Q: The target is a lysozyme from Pseudomonadota, with this sequence: MDWPINQAGVELLKQWEGCRLTAYQDIVGVWTIGWGRTTDVQEGDTCTQEQADEWLREELVGFRDAVLKACTKPPTPNELSALTVFAYNVGVRAMTQSTALRRHNNGDPEGCIEAMKWFNMAGGRVVKGLIARRHAEAVLYQA

The starting minibinder is: MEDLLDELFDLLDDFDPEDPDDIEAFARKLSEKPDSSTVSVSLTTSSGTFTGTFDIGDAESVAKFIEDIITEIVDDVLDALAILLVSLFGRRR

In silico complex, binder last:
Amino acid sequence: MDWPINQAGVELLKQWEGCRLTAYQDIVGVWTIGWGRTTDVQEGDTCTQEQADEWLREELVGFRDAVLKACTKPPTPNELSALTVFAYNVGVRAMTQSTALRRHNNGDPEGCIEAMKWFNMAGGRVVKGLIARRHAEAVLYQA
Amino acid sequence: MEDLLDELFDLLDDFDPEDPDDIEAFARKLSEKPDSSTVSVSLTTSSGTFTGTFDIGDAESVAKFIEDIITEIVDDVLDALAILLVSLFGRRR
Repeated sequence: MDWPINQAGVELLKQWEGCRLTAYQDIVGVWTIGWGRTTDVQEGDTCTQEQADEWLREELVGFRDAVLKACTKPPTPNELSALTVFAYNVGVRAMTQSTALRRHNNGDPEGCIEAMKWFNMAGGRVVKGLIARRHAEAVLYQA
Repeated sequence: MEDLLDELFDLLDDFDPEDPDDIEAFARKLSEKPDSSTVSVSLTTSSGTFTGTFDIGDAESVAKFIEDIITEIVDDVLDALAILLVSLFGRRR
């Protein structure tokens, strides 16, 4: 399967996202399958791992394209992959206006990863899982 | 919910932290969030760490909180506000 980001980026993303092959309802009752797909999902739906991965690959194309468009300094494959995984989590709008992106574009990789790490909260609280995730994304960015 | 978040990011595109009208507009829009509650936050950027509490359903409480962020976080206000939005609206799947 041809992924829009490199293997290390895909593995990183899968580490932090969950995948289920049988449709389930999330806590608000929305039918969900695969790596979080909700489009056209009904009770009893199933998929293969390959199908779940193809849906994720399709979604990631949009995120990678948005990141690449925002990069005025051409990113390396690792930089592109790390920024794409970051944007997948925080959203394209937050990423494109961020100091992290600005520092990448200004040739400041250490400043970029520092600013990525500022995004460590959910529900108004610092979350240890997000701290760990940002660190892993920073390691990929500089690898 | 995505419409509200997009509108909030639209306000950030032209946000001037020295313009009280921009602060008020952002606070009023954020207070439209339907699951209003008292929120405690801790924001860390290169300018420092800010902690505070506000009632998300009360635009005056939100505006006061944003003014406090601006006072404490001199150079990274837009990132601080973006971090706040990402925290409050949840993560992308």

A: All the structures and outcomes that follow are computed predictions, not measurements.

Q: What happens with D to Q at position 76 and L to N at position 78 of the binder?

A: The pair is predicted to be harmless but no help, so the starting design remains the template. Loop residue 76 rests against the target's W118 either way, and residue 78, in helix 4, still only grazes the target's Q97.

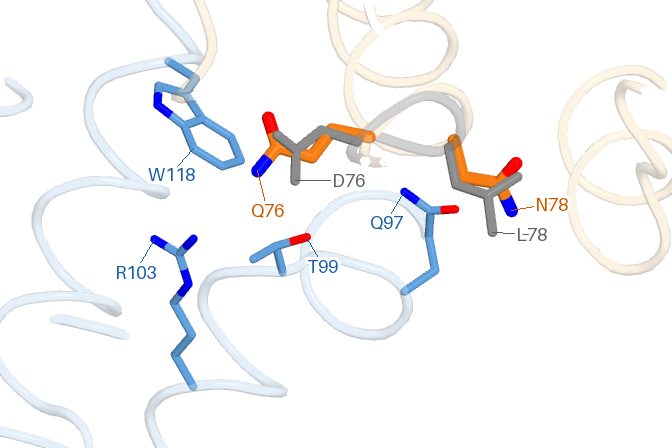
D to Q at 76 and L to N at 78 near the target's W118 and Q97, with old side chains gray, new ones orange and target residues blue. The close-ups each come from a single predicted structure, whose polar contacts are dashed; some don't hold up in repeat predictions, and the text doesn't count them.

Q: What about F to Y at position 9 with D to K at position 10?

A: This variant is predicted to weaken binding. In helix 1, Y9 still lies against the target's R93 and A94, but the backbone hydrogen bond to R93 is gone. D10's salt bridge to that arginine also disappears, as expected when an acid becomes a base. Either edit could be responsible.

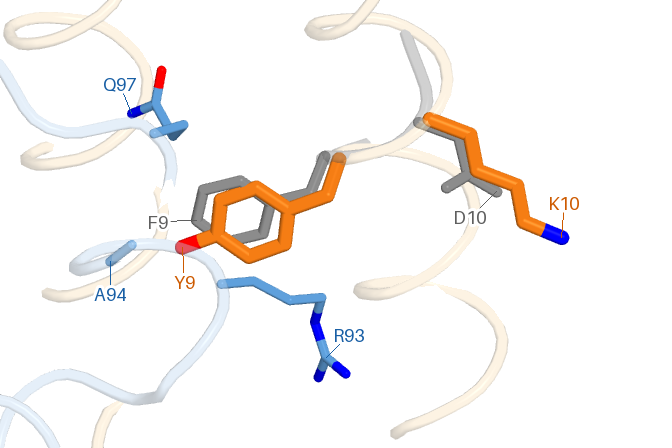
F to Y at 9 and D to K at 10 beside the target's R93, A94 and Q97.

Q: And L to Y at position 43 with I to Y at position 83?

A: The predicted effect is very harmful. In the template, L43 in strand 1 meets the target's M121, while I83 in helix 4 meets its W118 and F119. The tyrosines may be too bulky, but neither can be placed reliably, so contacts cannot settle the cause.

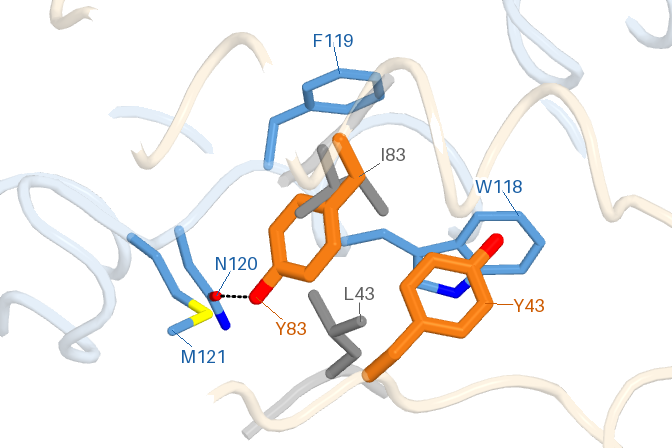
Tyrosines at 43 and 83 near the target's W118, F119 and M121.

Q: How does A to E at position 82 fare with R to V at position 91?

A: Predicted binding is much weaker. A82 in helix 4 only brushes the target's Q97 and F119, and loop residue R91 its N89. A charge beside F119 could be costly, though the variant's modelled arrangement is too uncertain to show this.

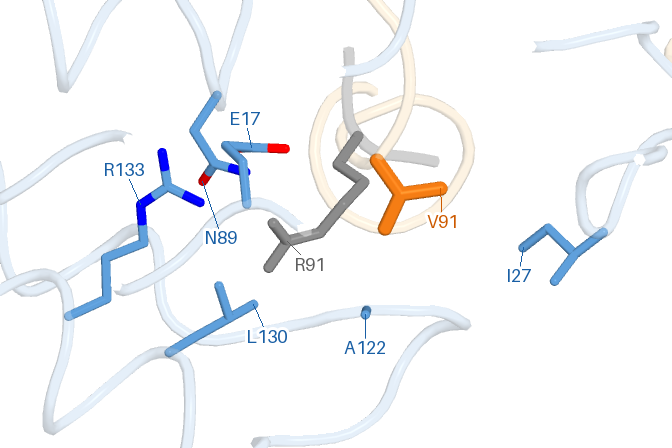
R to V at 91 near the target's E17 and N89.

Q: What follows from D to E at position 13 and S to E at position 46?

A: Together they are predicted to strengthen binding, and this variant becomes the template. E13 keeps the aspartate's salt bridge to the target's R93. Loop residue E46 stays against the target's W118 and adds a salt bridge to its R103, despite the like charge of E114 nearby. That new pairing plausibly explains the gain, although neither edit is tested alone.

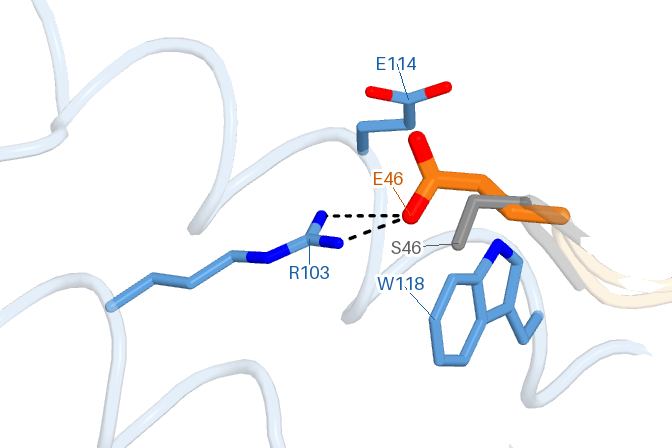
S to E at 46 with the target's R103, E114 and W118.

Q: What does F to Y at position 9 do alongside S to T at position 42?

A: The combination is predicted to be harmful. Y9 touches the target's R93 and A94 just as phenylalanine does, while residue 42, in strand 1, loses its backbone hydrogen bond to the target's G124. Both variants with Y9 fare worse, which casts suspicion on the added hydroxyl without isolating it.

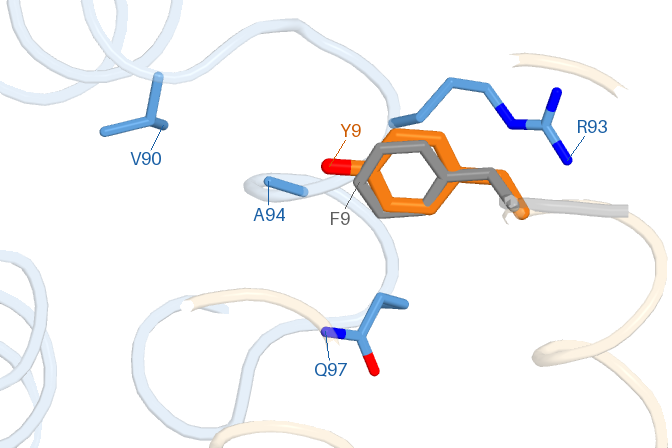
F to Y at 9 among the target's V90, R93, A94 and Q97.

Q: How about L to I at position 43 and A to L at position 82?

A: These edits are predicted to be helpful, and both enter the template. I43 keeps the contact with the target's M121. Where alanine hardly reaches the target's F119, L82 settles against Q97, S98 and F119, suggesting that it fills spare room with a nonpolar side chain. The gain belongs to the pair, and comes even though S42 loses its backbone bond to the target's G124.

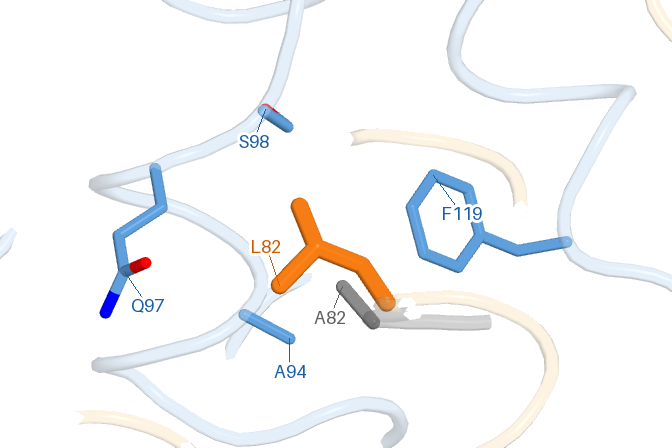
A to L at 82 beside the target's Q97, S98 and F119.

Q: What comes of V to S at position 41 with E to F at position 46?

A: Binding is predicted to weaken. Residue 41, in strand 1, still touches the target's G124, and F46 still touches its W118, but the salt bridge to R103 is lost. This fits a useful role for the acid, though serine may also support the strand less well than valine.

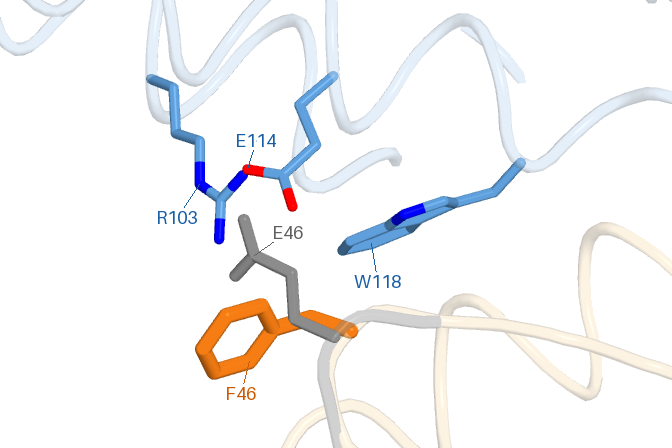
E to F at 46 with the target's R103, E114 and W118.

Q: And V to I at position 39 with S to T at position 42?

A: Predicted binding is essentially unchanged, and the template stays. Residue 39, in strand 1, makes no lasting contact in either form, and residue 42 skims the target's M121, G124 and V126 as before. Threonine seems tolerated here, where the backbone bond is already absent.

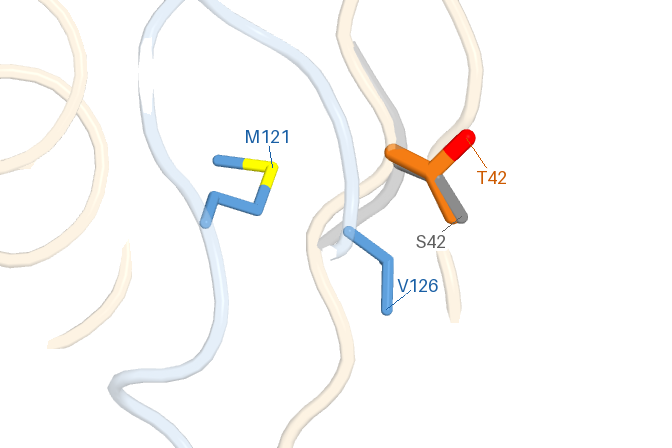
S to T at 42 near the target's M121 and V126.

Q: What if V to I at position 39 comes with S to P at position 40?

A: This is predicted to be harmless, with no gain to carry forward. I39 grazes the target's G123 and G124, and P40 gains contact with its R125. Meanwhile the binder's V41 leaves G124 and its R91 loses a salt bridge to the target's E17, so the changes may cancel.

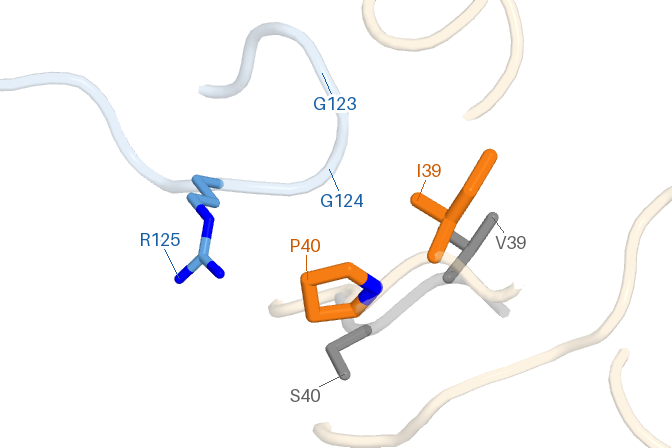
V to I at 39 and S to P at 40 along the target's G123, G124 and R125.

Q: What is the effect of D to E at position 76 and I to E at position 83?

A: The variant is predicted to bind more weakly. E76 stays on the target's W118. Residue 83 leaves that ring, keeps F119, and gains contact with M121 and hydrogen bonds to the target backbone at N120 and M121. Those bonds may not repay the cost of putting a charge on a nonpolar patch.

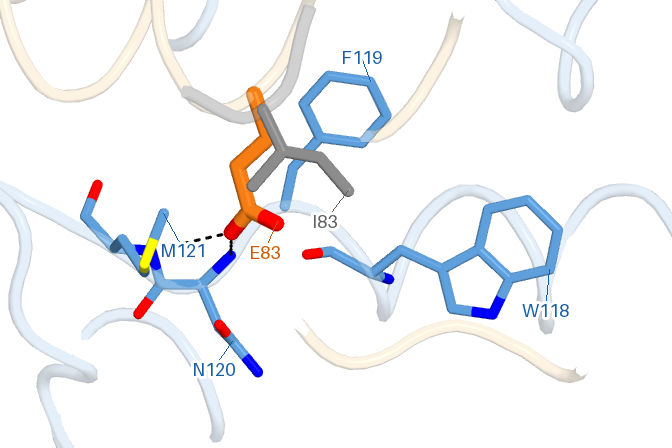
I to E at 83 with the target's W118, F119, N120 and M121.

Q: What about D to Y at position 10 and S to W at position 87?

A: They are predicted to be very harmful. Y10 gives up the salt bridge to the target's R93. In helix 4, W87 lies along the target's loop from M121 to G124 but loses serine's hydrogen bonds to the backbone of G123 and G124. Added bulk appears a poor substitute for these polar links.

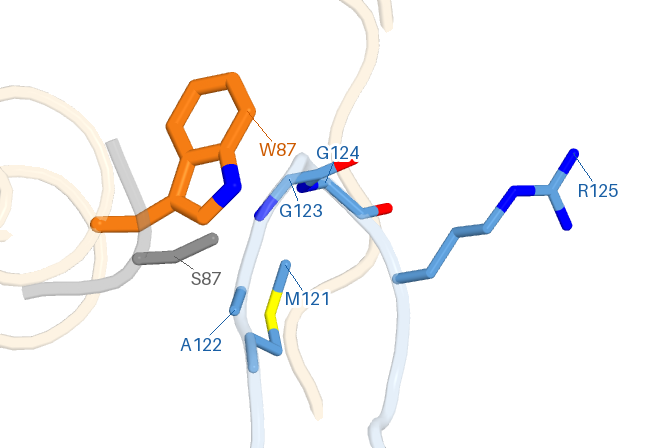
S to W at 87 beside the target's M121 through R125.

Q: How do F to R at position 9 and T to R at position 45 fare?

A: The prediction is a large loss of binding. R9 loses phenylalanine's contact with the target's A94 and sits against the target's R93, where like charges may repel. R45, in strand 1, remains on the target's W118, but adds positive charge to a region that also holds the target's R103.

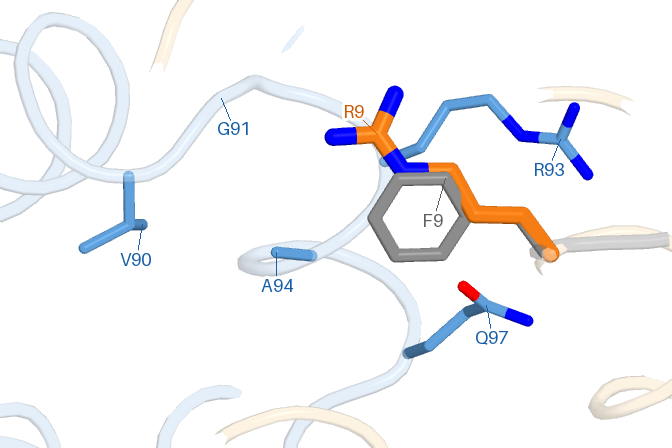
F to R at 9 near the target's R93, A94 and Q97.

Q: And D to M at position 76 with L to V at position 82?

A: These are predicted to weaken binding sharply. M76 keeps touching the target's W118. The shorter V82 meets the target's A94 and F119 but no longer Q97 or S98, and the binder's D79 loses its packing against the target's T99. Branching close to the backbone may make valine a poor fit in this helix, though methionine could share the blame.

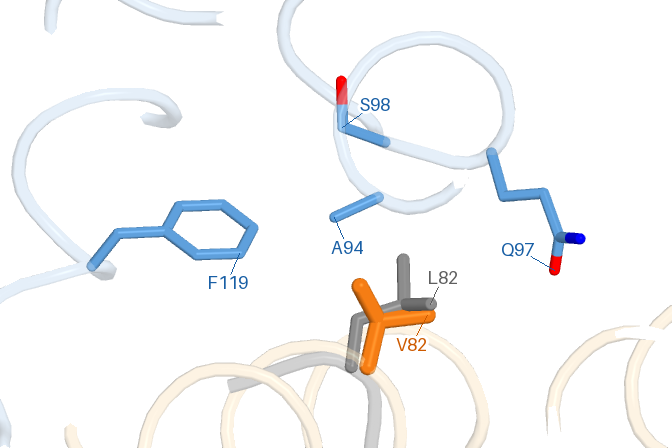
L to V at 82 among the target's A94, Q97, S98 and F119.

Q: What happens with D to G at position 79 and L to Y at position 82?

A: The pair is predicted to do substantial harm. D79 hydrogen-bonds to both the side chain and backbone of the target's T99 and touches its W118. Glycine loses those interactions and may loosen helix 4. Y82 keeps only the target's Q97, and the binder's T45 and D76 come away from W118.

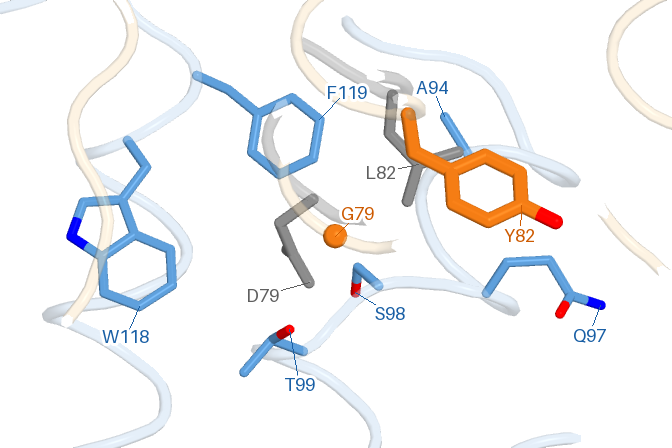
D to G at 79 and L to Y at 82 near the target's Q97, T99, W118 and F119.

Q: How about L to F at position 82 with I to Y at position 83?

A: Binding is predicted to be far weaker. Both original side chains meet the target's F119, and two neighboring rings may overcrowd that surface. This remains an inference because, as in the earlier variant with Y83, no dependable bound arrangement emerges.

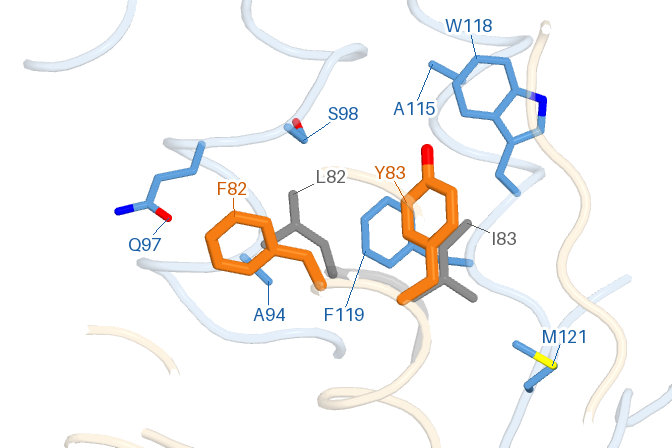
L to F at 82 and I to Y at 83 near the target's Q97, W118 and F119.

Q: What do E to L at position 13 and R to M at position 93 of the binder do?

A: They are predicted to be harmless, and the template is unchanged. L13 trades the salt bridge to the target's R93 for contact with its Q97, so that bridge appears replaceable. The binder's own residue 93, in a loop, loses only a glancing contact with the target's Y88.

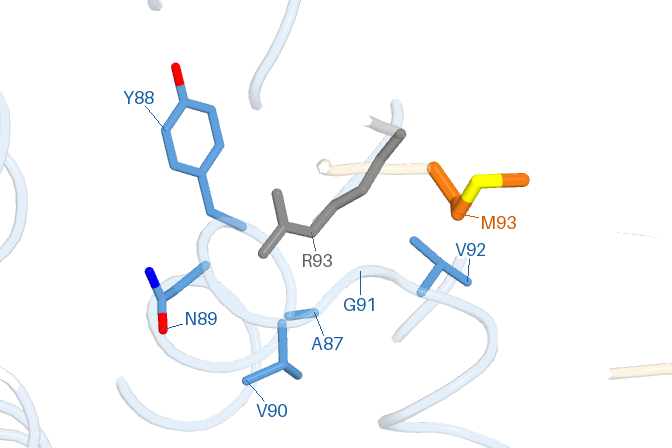
R to M at the binder's position 93 near the target's Y88 and N89.

Q: And D to R at position 6 with L to Y at position 12?

A: Predicted binding stays about level, so neither edit is kept. In helix 1, R6 retains a backbone hydrogen bond to the target's R93 but loses the salt bridge. Y12 makes fuller contact with the target's Q97 than leucine does, which may compensate.

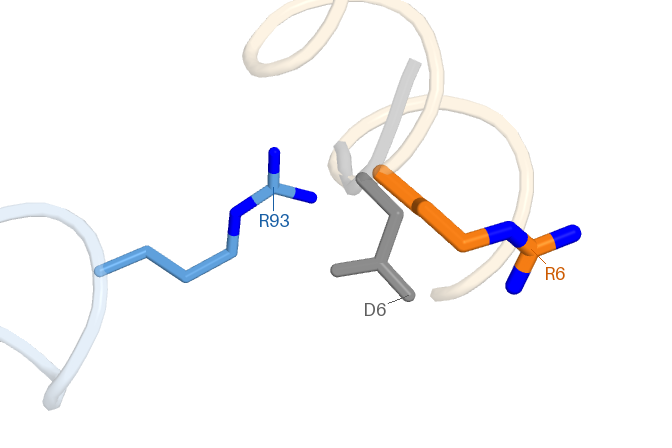
D to R at 6 beside the target's R93.

Q: Which design comes out best overall?

A: The strongest predicted binder is the template carrying D to E at position 13, L to I at position 43, S to E at position 46 and A to L at position 82: MEDLLDELFDLLEDFDPEDPDDIEAFARKLSEKPDSSTVSVSITTESGTFTGTFDIGDAESVAKFIEDIITEIVDDVLDALLILLVSLFGRRR

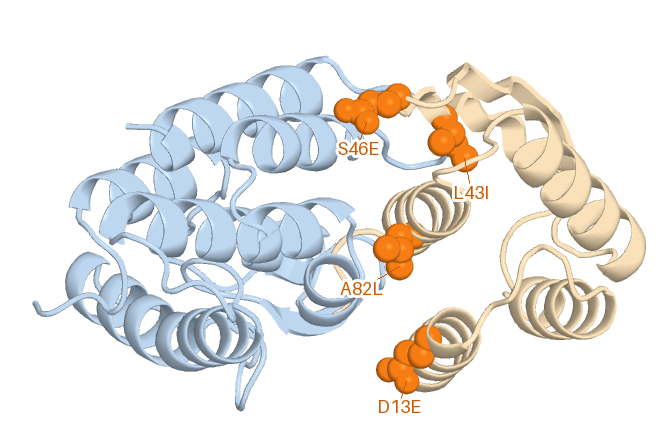
The final complex, with the target pale blue, the binder pale orange and side chains that differ from the start as orange spheres.

Q: What does this target want from a binder?

A: The predictions favor aliphatic side chains over the target's W118, F119 and M121, supplied by the binder's I43, L82, I83 and V86. Around that center, they favor D79 bonding to the target's T99, a small polar S87 bonding to the backbone of its G123 and G124, and an acid at 46 facing its R103. In helix 1, they favor F9 against the target's R93 and A94, with D10 pairing with that arginine. The acids at 6 and 13 appear more replaceable, and binder positions 39, 40, 78 and 93 tolerate the changes tried.

The predictions disfavor aromatic rings at binder positions 43, 82, 83 and 87, acids at 82 and 83, valine at 82, glycine at 79, tyrosine at 9, and positive charge at 9, 10 and 45. Because every variant carries two edits, these preferences are inferences, best supported where related changes repeatedly give the same outcome.